Nanobody design against a Bacteroidales DUF2442 domain-containing protein

The site on this DUF2442 domain-containing protein from Bacteroidales posed a mixed chemical problem. Its helices presented leucine, methionine and tyrosine side chains beside a strand, several acidic residues and a loop arginine. A binder had to cover the nonpolar surface without leaving buried polar groups unpaired.

Target sequence: MDDILTIKSASYVGDYSIVAEFSNGETRLLDFSELVTSGRCMLKMLADKEYFRHFTLDPFTIDWNNEIGFEPEYLYAMSKPLPKYYADNVKHDMVAEEVHRG

Starting nanobody (VHH): QVQLVESGGGSVQAGGSLRLSCAASGSSISSYTMAWFRQAPGKGREGVAVIFLITLYSDAVKGRFTISQDNAKNTLYLQMNSLKPEDTAMYYCAASKTFRLRFGSRNPERYDYWGQGTQVTVSS

All structures and binding outcomes here were predicted by a model, and none was measured in an experiment. Residues are numbered sequentially along each chain, not by an antibody scheme. Every edit was in the binder, and each variant was built on and compared with the working design, the best one up to that point.

Variant 1. The edits were p.Ile54Val in CDR2 and p.Ser96Gln and p.Lys97Gly in CDR3. Ile54 had rested against target Tyr74, Ala77 and Met78, while the others had no stable contact. Predicted affinity rose sharply, and this became the working design. Val54 kept the same partners, and the backbones of Gln96 and Gly97 hydrogen-bonded to target Arg40. The pose shifted, with binder Ser31 and Thr33 bonding to Arg40 in place of Ser30. This reseating may explain the gain, though no edit was isolated.

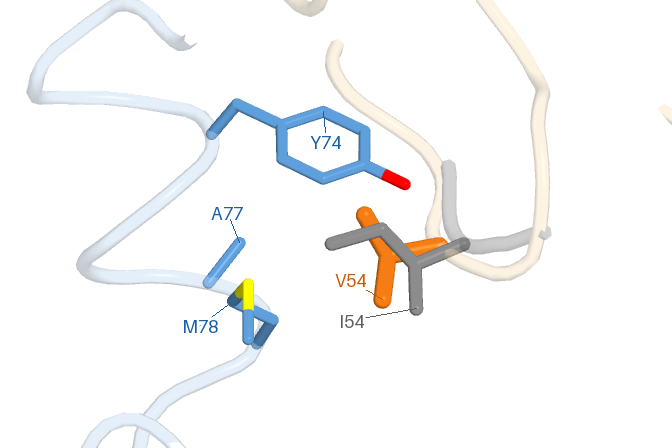
The p.Ile54Val edit beside target Tyr74, Ala77 and Met78, with the old side chain gray, the new one orange and target residues blue. The close-ups each come from a single predicted structure, whose polar contacts are dashed; some don't hold up in repeat predictions, and the text doesn't count them.

Variant 2. This paired p.Phe52Trp with p.Leu101Asp. In CDR2, Phe52 had packed against target Leu35, Arg40 and Leu43, with a backbone hydrogen bond to Tyr74. In CDR3, Leu101 had touched target Arg40 and Met42 and paired backbones with Glu67 and Gly69. The variant scored far below the working design and could not be placed reliably. A larger ring may have crowded the site, or the aspartate may have been repelled near Glu67.

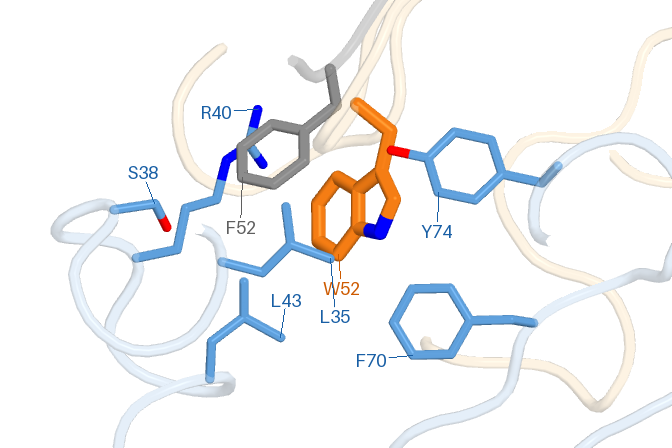
The p.Phe52Trp edit among target Leu35, Arg40, Leu43 and Tyr74.

Variant 3. Here p.Tyr32His in CDR1 accompanied p.Leu53Gly in CDR2. Tyr32 had grazed target Arg40, and Leu53 had lain against Glu34 and Leu35. By the model, the variant was more likely to bind, and both edits were carried forward. Neither new residue held a contact, and binder Thr33 lost its bond to Arg40, so the contacts did not explain the gain.

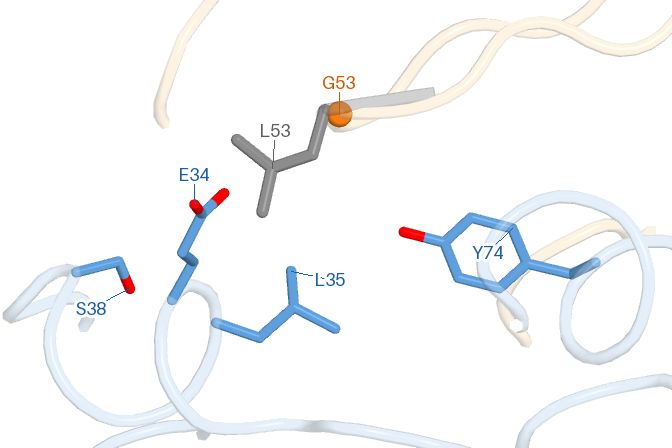
The p.Leu53Gly edit near target Glu34, Leu35 and Ser38.

Variant 4. The edits were p.Phe52Glu, p.Leu56Val and p.Leu101Gly. Phe52 had covered target Leu35, Arg40 and Leu43, Leu56 had met Glu73 and Tyr74, and Leu101 had touched Met42. Predicted affinity fell. Glu52 formed a salt bridge with Arg40, Val56 kept its partners and Gly101 retained the backbone pairing. The new charge pair probably did not repay the lost nonpolar packing.

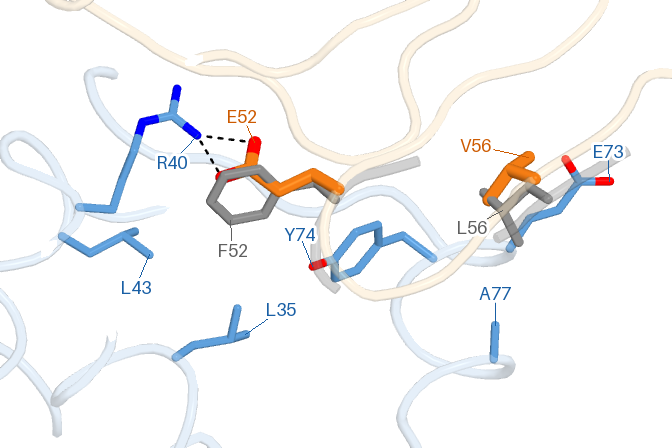
The p.Phe52Glu and p.Leu56Val edits with target Leu35, Arg40, Glu73 and Tyr74.

Variant 5. This combined p.Ser30Asp, p.Tyr57Asp and p.Gly104Asn. Ser30 had only brushed target Arg40, as had Tyr57 with Glu73 and Gly104 with Glu71 and Tyr74. The model found the variant far less likely to bind and settled on no pose. An acid near Glu73, or a side chain where glycine had left room, could have been responsible.

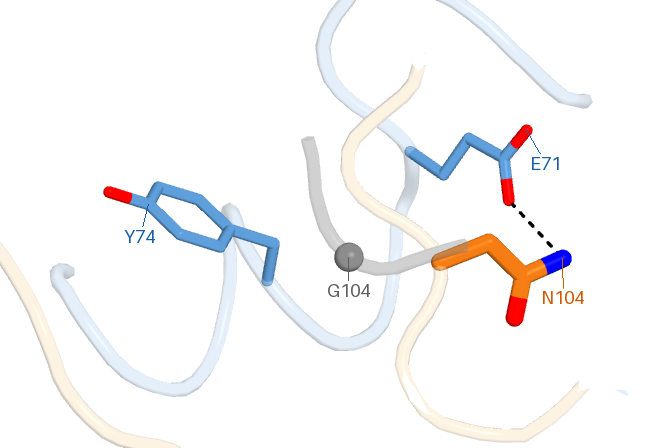
The p.Gly104Asn edit beside target Glu71 and Tyr74.

Variant 6. The edits p.Phe52Trp, p.Leu56Met and p.Leu101Asn replaced side chains lying against target Leu35, Tyr74 and Met42, respectively. The variant scored far below the working design, and its placement was uncertain. Extra bulk at 52 and lost nonpolar contact at 101 were both plausible causes.

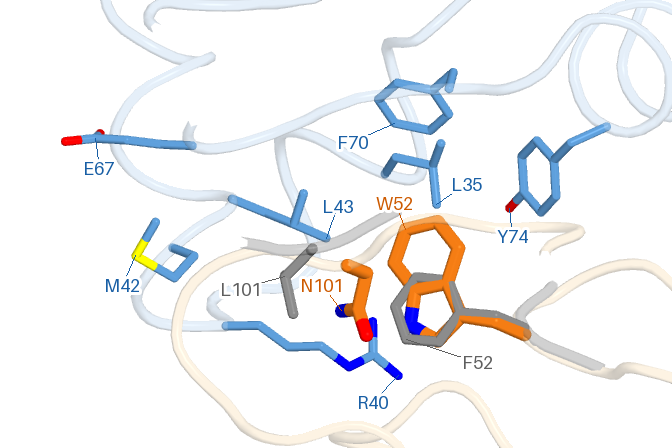
The p.Phe52Trp and p.Leu101Asn edits, laid onto the earlier design's pose, with target Leu35, Arg40, Met42 and Glu67.

Variant 7. Here p.Ser31Trp joined p.Arg100Tyr. Ser31 had lightly touched target Arg40, and Arg100 had skimmed Asn66 and Glu67. Predicted affinity fell steeply, with no dependable pose. Large rings may have fitted poorly at these polar margins.

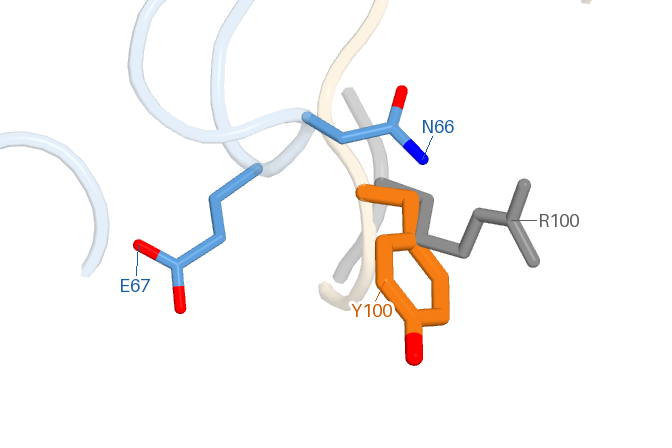
The p.Arg100Tyr edit near target Asn66 and Glu67.

Variant 8. CDR3 received p.Leu101Ile, p.Phe103Tyr and p.Arg106Asp. Leu101 had touched target Met42, and Arg106 had formed a salt bridge with Glu73. Phe103 had nestled against target Leu43, Ile68, Phe70 and Tyr74, pairing backbones with Gly69 and Glu71. The variant was far less likely to bind by the model, which could not position it confidently. Possible causes included an aspartate facing Glu73 and a hydroxyl entering a nonpolar pocket.

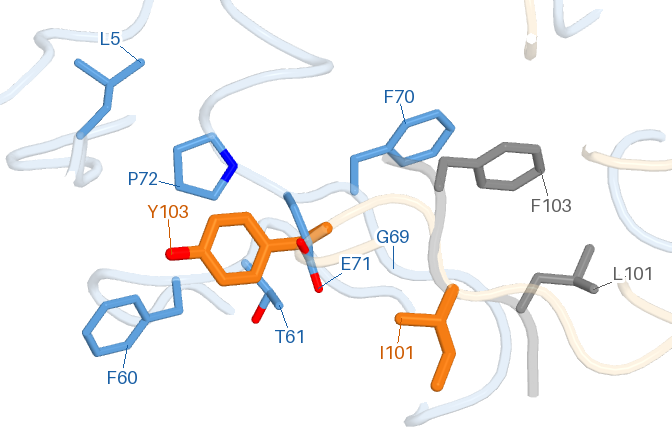
The p.Phe103Tyr and p.Leu101Ile edits, laid onto the earlier design's pose, with target Phe60, Gly69, Phe70 and Glu71.

Variant 9. The edits p.Phe103Ile and p.Arg106Val replaced that same ring and the partner of target Glu73. The variant scored about level with the working design and was not adopted. Ile103 kept the backbone pairing and touched target Phe70 and Tyr74, while Val106 had no lasting contact. Unless the edits offset each other, neither the ring nor this salt bridge appeared essential.

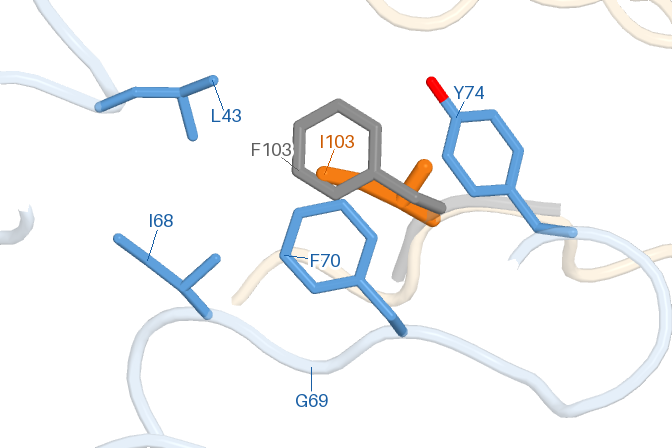
The p.Phe103Ile edit among target Leu43, Ile68, Phe70 and Tyr74.

Variant 10. This paired p.Ser31Thr with p.Arg102Gly. Ser31 had grazed target Arg40, while Arg102 had lain against Thr61 and formed a salt bridge with Glu71. Predicted affinity fell greatly. Thr31 brushed target Met42, and the backbone bonding to Gly69 passed from binder Leu101 to Arg100 and Gly102. Losing the arginine probably removed an anchor and let the loop slip.

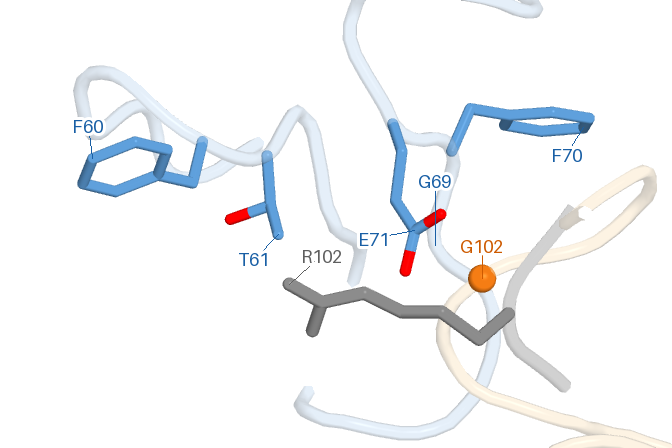
The p.Arg102Gly edit beside target Thr61, Gly69 and Glu71.

Variant 11. The edits were p.Arg102Asn, p.Phe103Leu and p.Arg106Asp. The arginines had paired with target Glu71 and Glu73, and Phe103 had sat against Phe70 and its neighbors. The variant scored far below the working design, without a trustworthy pose. A more negative loop probably suited this acidic stretch poorly.

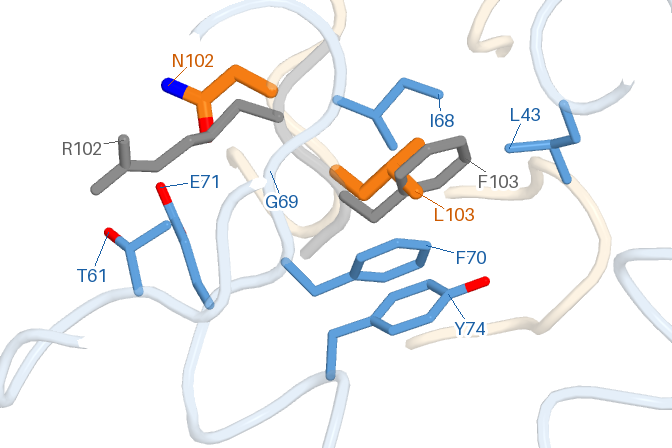
The p.Phe103Leu and p.Arg102Asn edits with target Leu43, Thr61, Phe70 and Glu71.

Variant 12. This combined p.Phe52Trp, p.Leu56Thr and p.Arg106Phe. Phe52 had covered target Leu35 and Leu43, Leu56 had met Glu73 and Tyr74, and Arg106 had paired with Glu73. Binding became far less likely by the model, and no clear pose emerged. Tryptophan was again a suspect, although the other edits could have contributed.

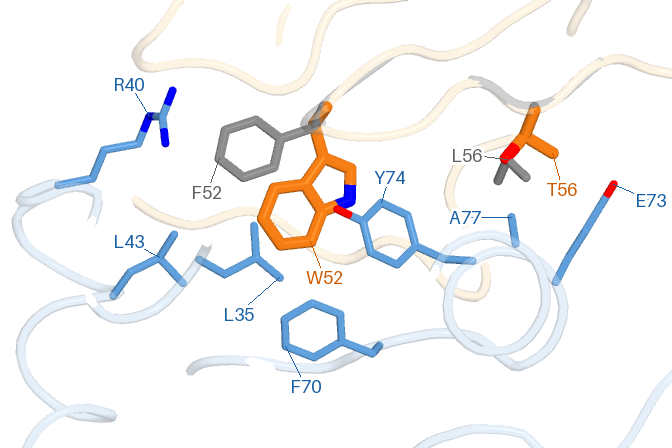
The p.Phe52Trp and p.Leu56Thr edits, laid onto the earlier design's pose, with target Leu35, Arg40, Glu73 and Tyr74.

Variant 13. Here p.Phe52Leu accompanied p.Arg100Pro. Phe52 had contacted target Leu35, Arg40 and Leu43, and Arg100 had skimmed Asn66 and Glu67. A large fall in predicted affinity followed. Leu52 packed only against Arg40, Pro100 met Glu67, and binder Phe103 lost target Tyr74. Leucine may have underfilled the site, and proline may have distorted CDR3.

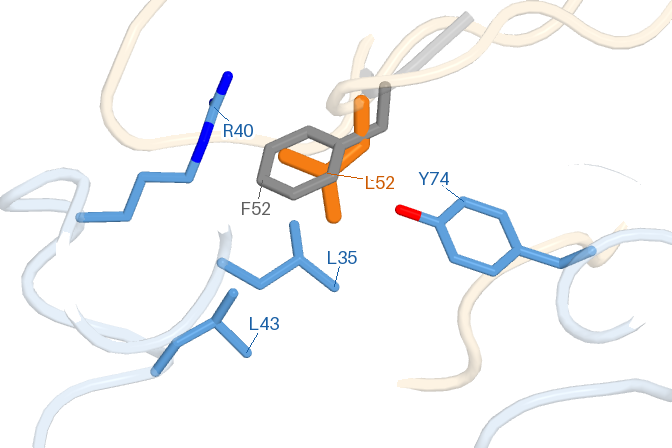
The p.Phe52Leu edit among target Leu35, Arg40, Leu43 and Tyr74.

Variant 14. The edits were p.Ser31Asp, p.Thr98Val and p.Arg110Tyr. Ser31 had brushed target Arg40, Thr98 had brushed Met42, and Arg110 had no stable partner. The variant scored above the working design and replaced it. Contacts at these positions stayed much the same, leaving the gain unexplained. An acid near Arg40 and a nonpolar group near Met42 may simply have matched their surroundings better.

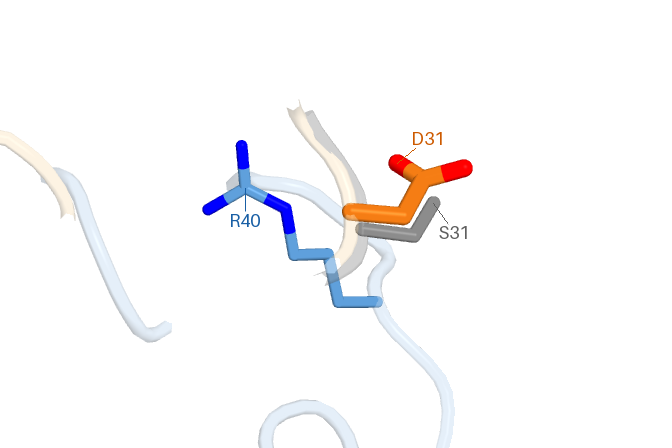
The p.Ser31Asp edit near target Arg40.

Variant 15. This combined p.Phe52Trp, p.Val98Thr and p.Phe103Tyr. Both phenylalanines had contacts that included target Leu43 and Tyr74, and Val98 had grazed Met42. Predicted affinity fell sharply. Trp52 no longer packed against Leu43 or Tyr74, Thr98 still grazed Met42, and Tyr103 hydrogen-bonded to target Arg40 while binder Ser30 lost its bond there. The enlarged rings may have competed for space.

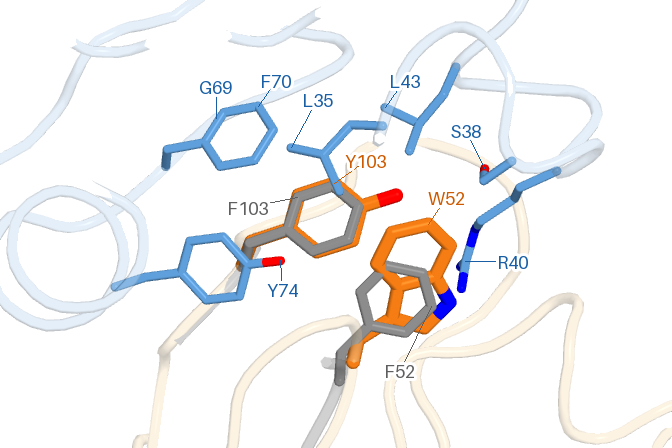
The p.Phe103Tyr and p.Phe52Trp edits with target Leu35, Arg40, Leu43, Phe70 and Tyr74.

Variant 16. CDR2 received p.Phe52Pro, p.Val54Ser and p.Leu56Gln, all at residues that had packed around target Tyr74. The model rated the variant far less likely to bind. Pro52 scarcely reached Tyr74, Ser54 kept only target Ala77, and Gln56 kept only Glu73. Stripping the nonpolar cover from this helix was the likely cost.

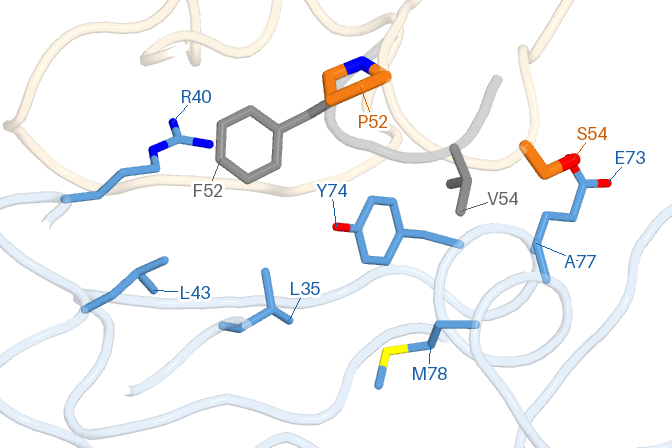
The p.Phe52Pro and p.Val54Ser edits with target Leu35, Tyr74, Ala77 and Met78.

Variant 17. The edits were p.Phe52Trp, p.Arg100Tyr and p.Arg106Tyr. Phe52 had sat among target Leu35, Arg40, Leu43 and Tyr74, Arg100 near Asn66 and Glu67, and Arg106 opposite Glu73. The variant scored far below the working design. Trp52 traded packing against Tyr74 for target Ser38, and both tyrosines made only glancing contact. New hydrogen bonds to Arg40 apparently could not make up for the combined changes.

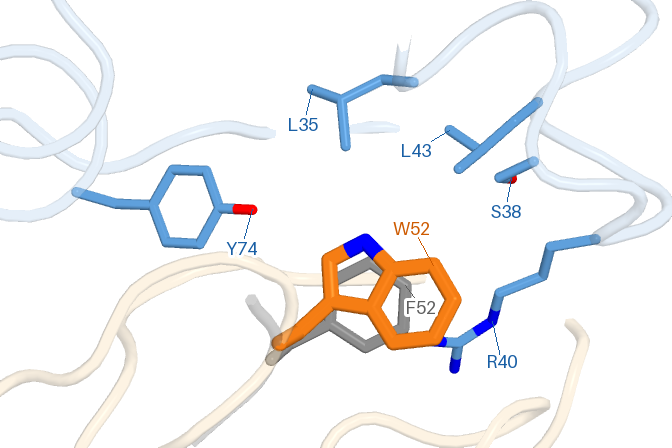
The p.Phe52Trp edit among target Leu35, Ser38, Arg40, Leu43 and Tyr74.

Variant 18. This combined p.Val54Leu, p.Leu56Tyr and p.Val98His. Val54 and Leu56 had lain along the target's Tyr74 helix, and Val98 had brushed Met42. Predicted affinity fell a long way. Leu54 kept its partners, Tyr56 added target Ala77 and a hydrogen bond to the Tyr74 backbone, and His98 grazed Cys41. These contacts did not account for the fall, though crowding was possible.

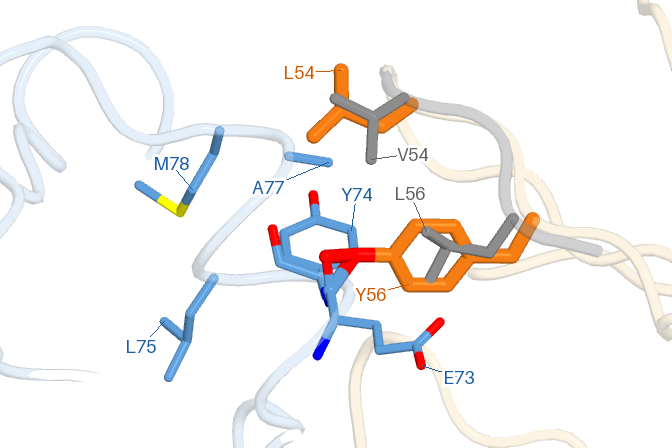
The p.Leu56Tyr and p.Val54Leu edits beside target Glu73, Tyr74, Ala77 and Met78.

Variant 19. CDR3 received p.Arg100Glu, p.Gly104Ser and p.Ser105Leu. Arg100 had lightly touched target Asn66 and Glu67, Gly104 had skimmed Glu71 and Tyr74, and Ser105 had just reached Glu71. By the model, binding was far less likely, and the pose was unresolved. Repulsion from Glu67 or added bulk near Glu71 may have contributed.

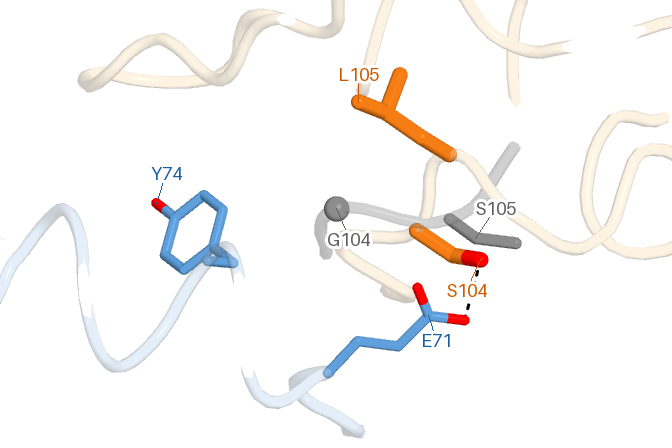
The p.Gly104Ser and p.Ser105Leu edits near target Glu71 and Tyr74.

The best design overall was variant 14, which scored far above the starting nanobody and had a confidently predicted interface. It carried p.Ser31Asp, p.Tyr32His, p.Leu53Gly, p.Ile54Val, p.Ser96Gln, p.Lys97Gly, p.Thr98Val and p.Arg110Tyr.

Final sequence: QVQLVESGGGSVQAGGSLRLSCAASGSSISDHTMAWFRQAPGKGREGVAVIFGVTLYSDAVKGRFTISQDNAKNTLYLQMNSLKPEDTAMYYCAAQGVFRLRFGSRNPEYYDYWGQGTQVTVSS

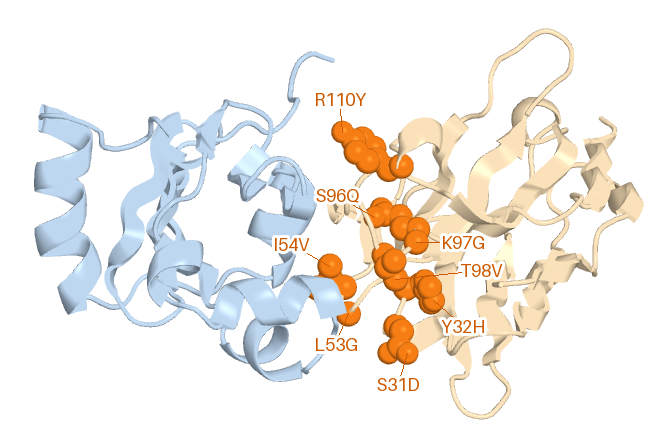
The whole final complex, with the target pale blue, the binder pale orange and side chains that differ from the start as orange spheres.

The predictions favored a nonpolar CDR2 face, with binder Phe52 among target Leu35, Arg40, Leu43 and Tyr74, and the modest aliphatic side chains of Val54 and Leu56 along the Tyr74 helix. In CDR3 they favored backbone pairing with target Glu67, Gly69 and Glu71, supported by binder Leu101 against target Met42, a hydrophobic residue at 103 (phenylalanine, or possibly isoleucine), and Arg102 opposite target Glu71. Binder Arg106 paired with target Glu73 but seemed replaceable by valine.

Gains came from sets of edits mostly around this core, including in CDR1 and the base of CDR3 near target Arg40 and Met42. Because edits came in groups, the warnings are inferences. The predictions disfavored replacing Phe52, making 54 and 56 polar or bulkier, removing Arg102, placing tyrosine at 103, adding a side chain at 104, and bringing acids toward the target's glutamates.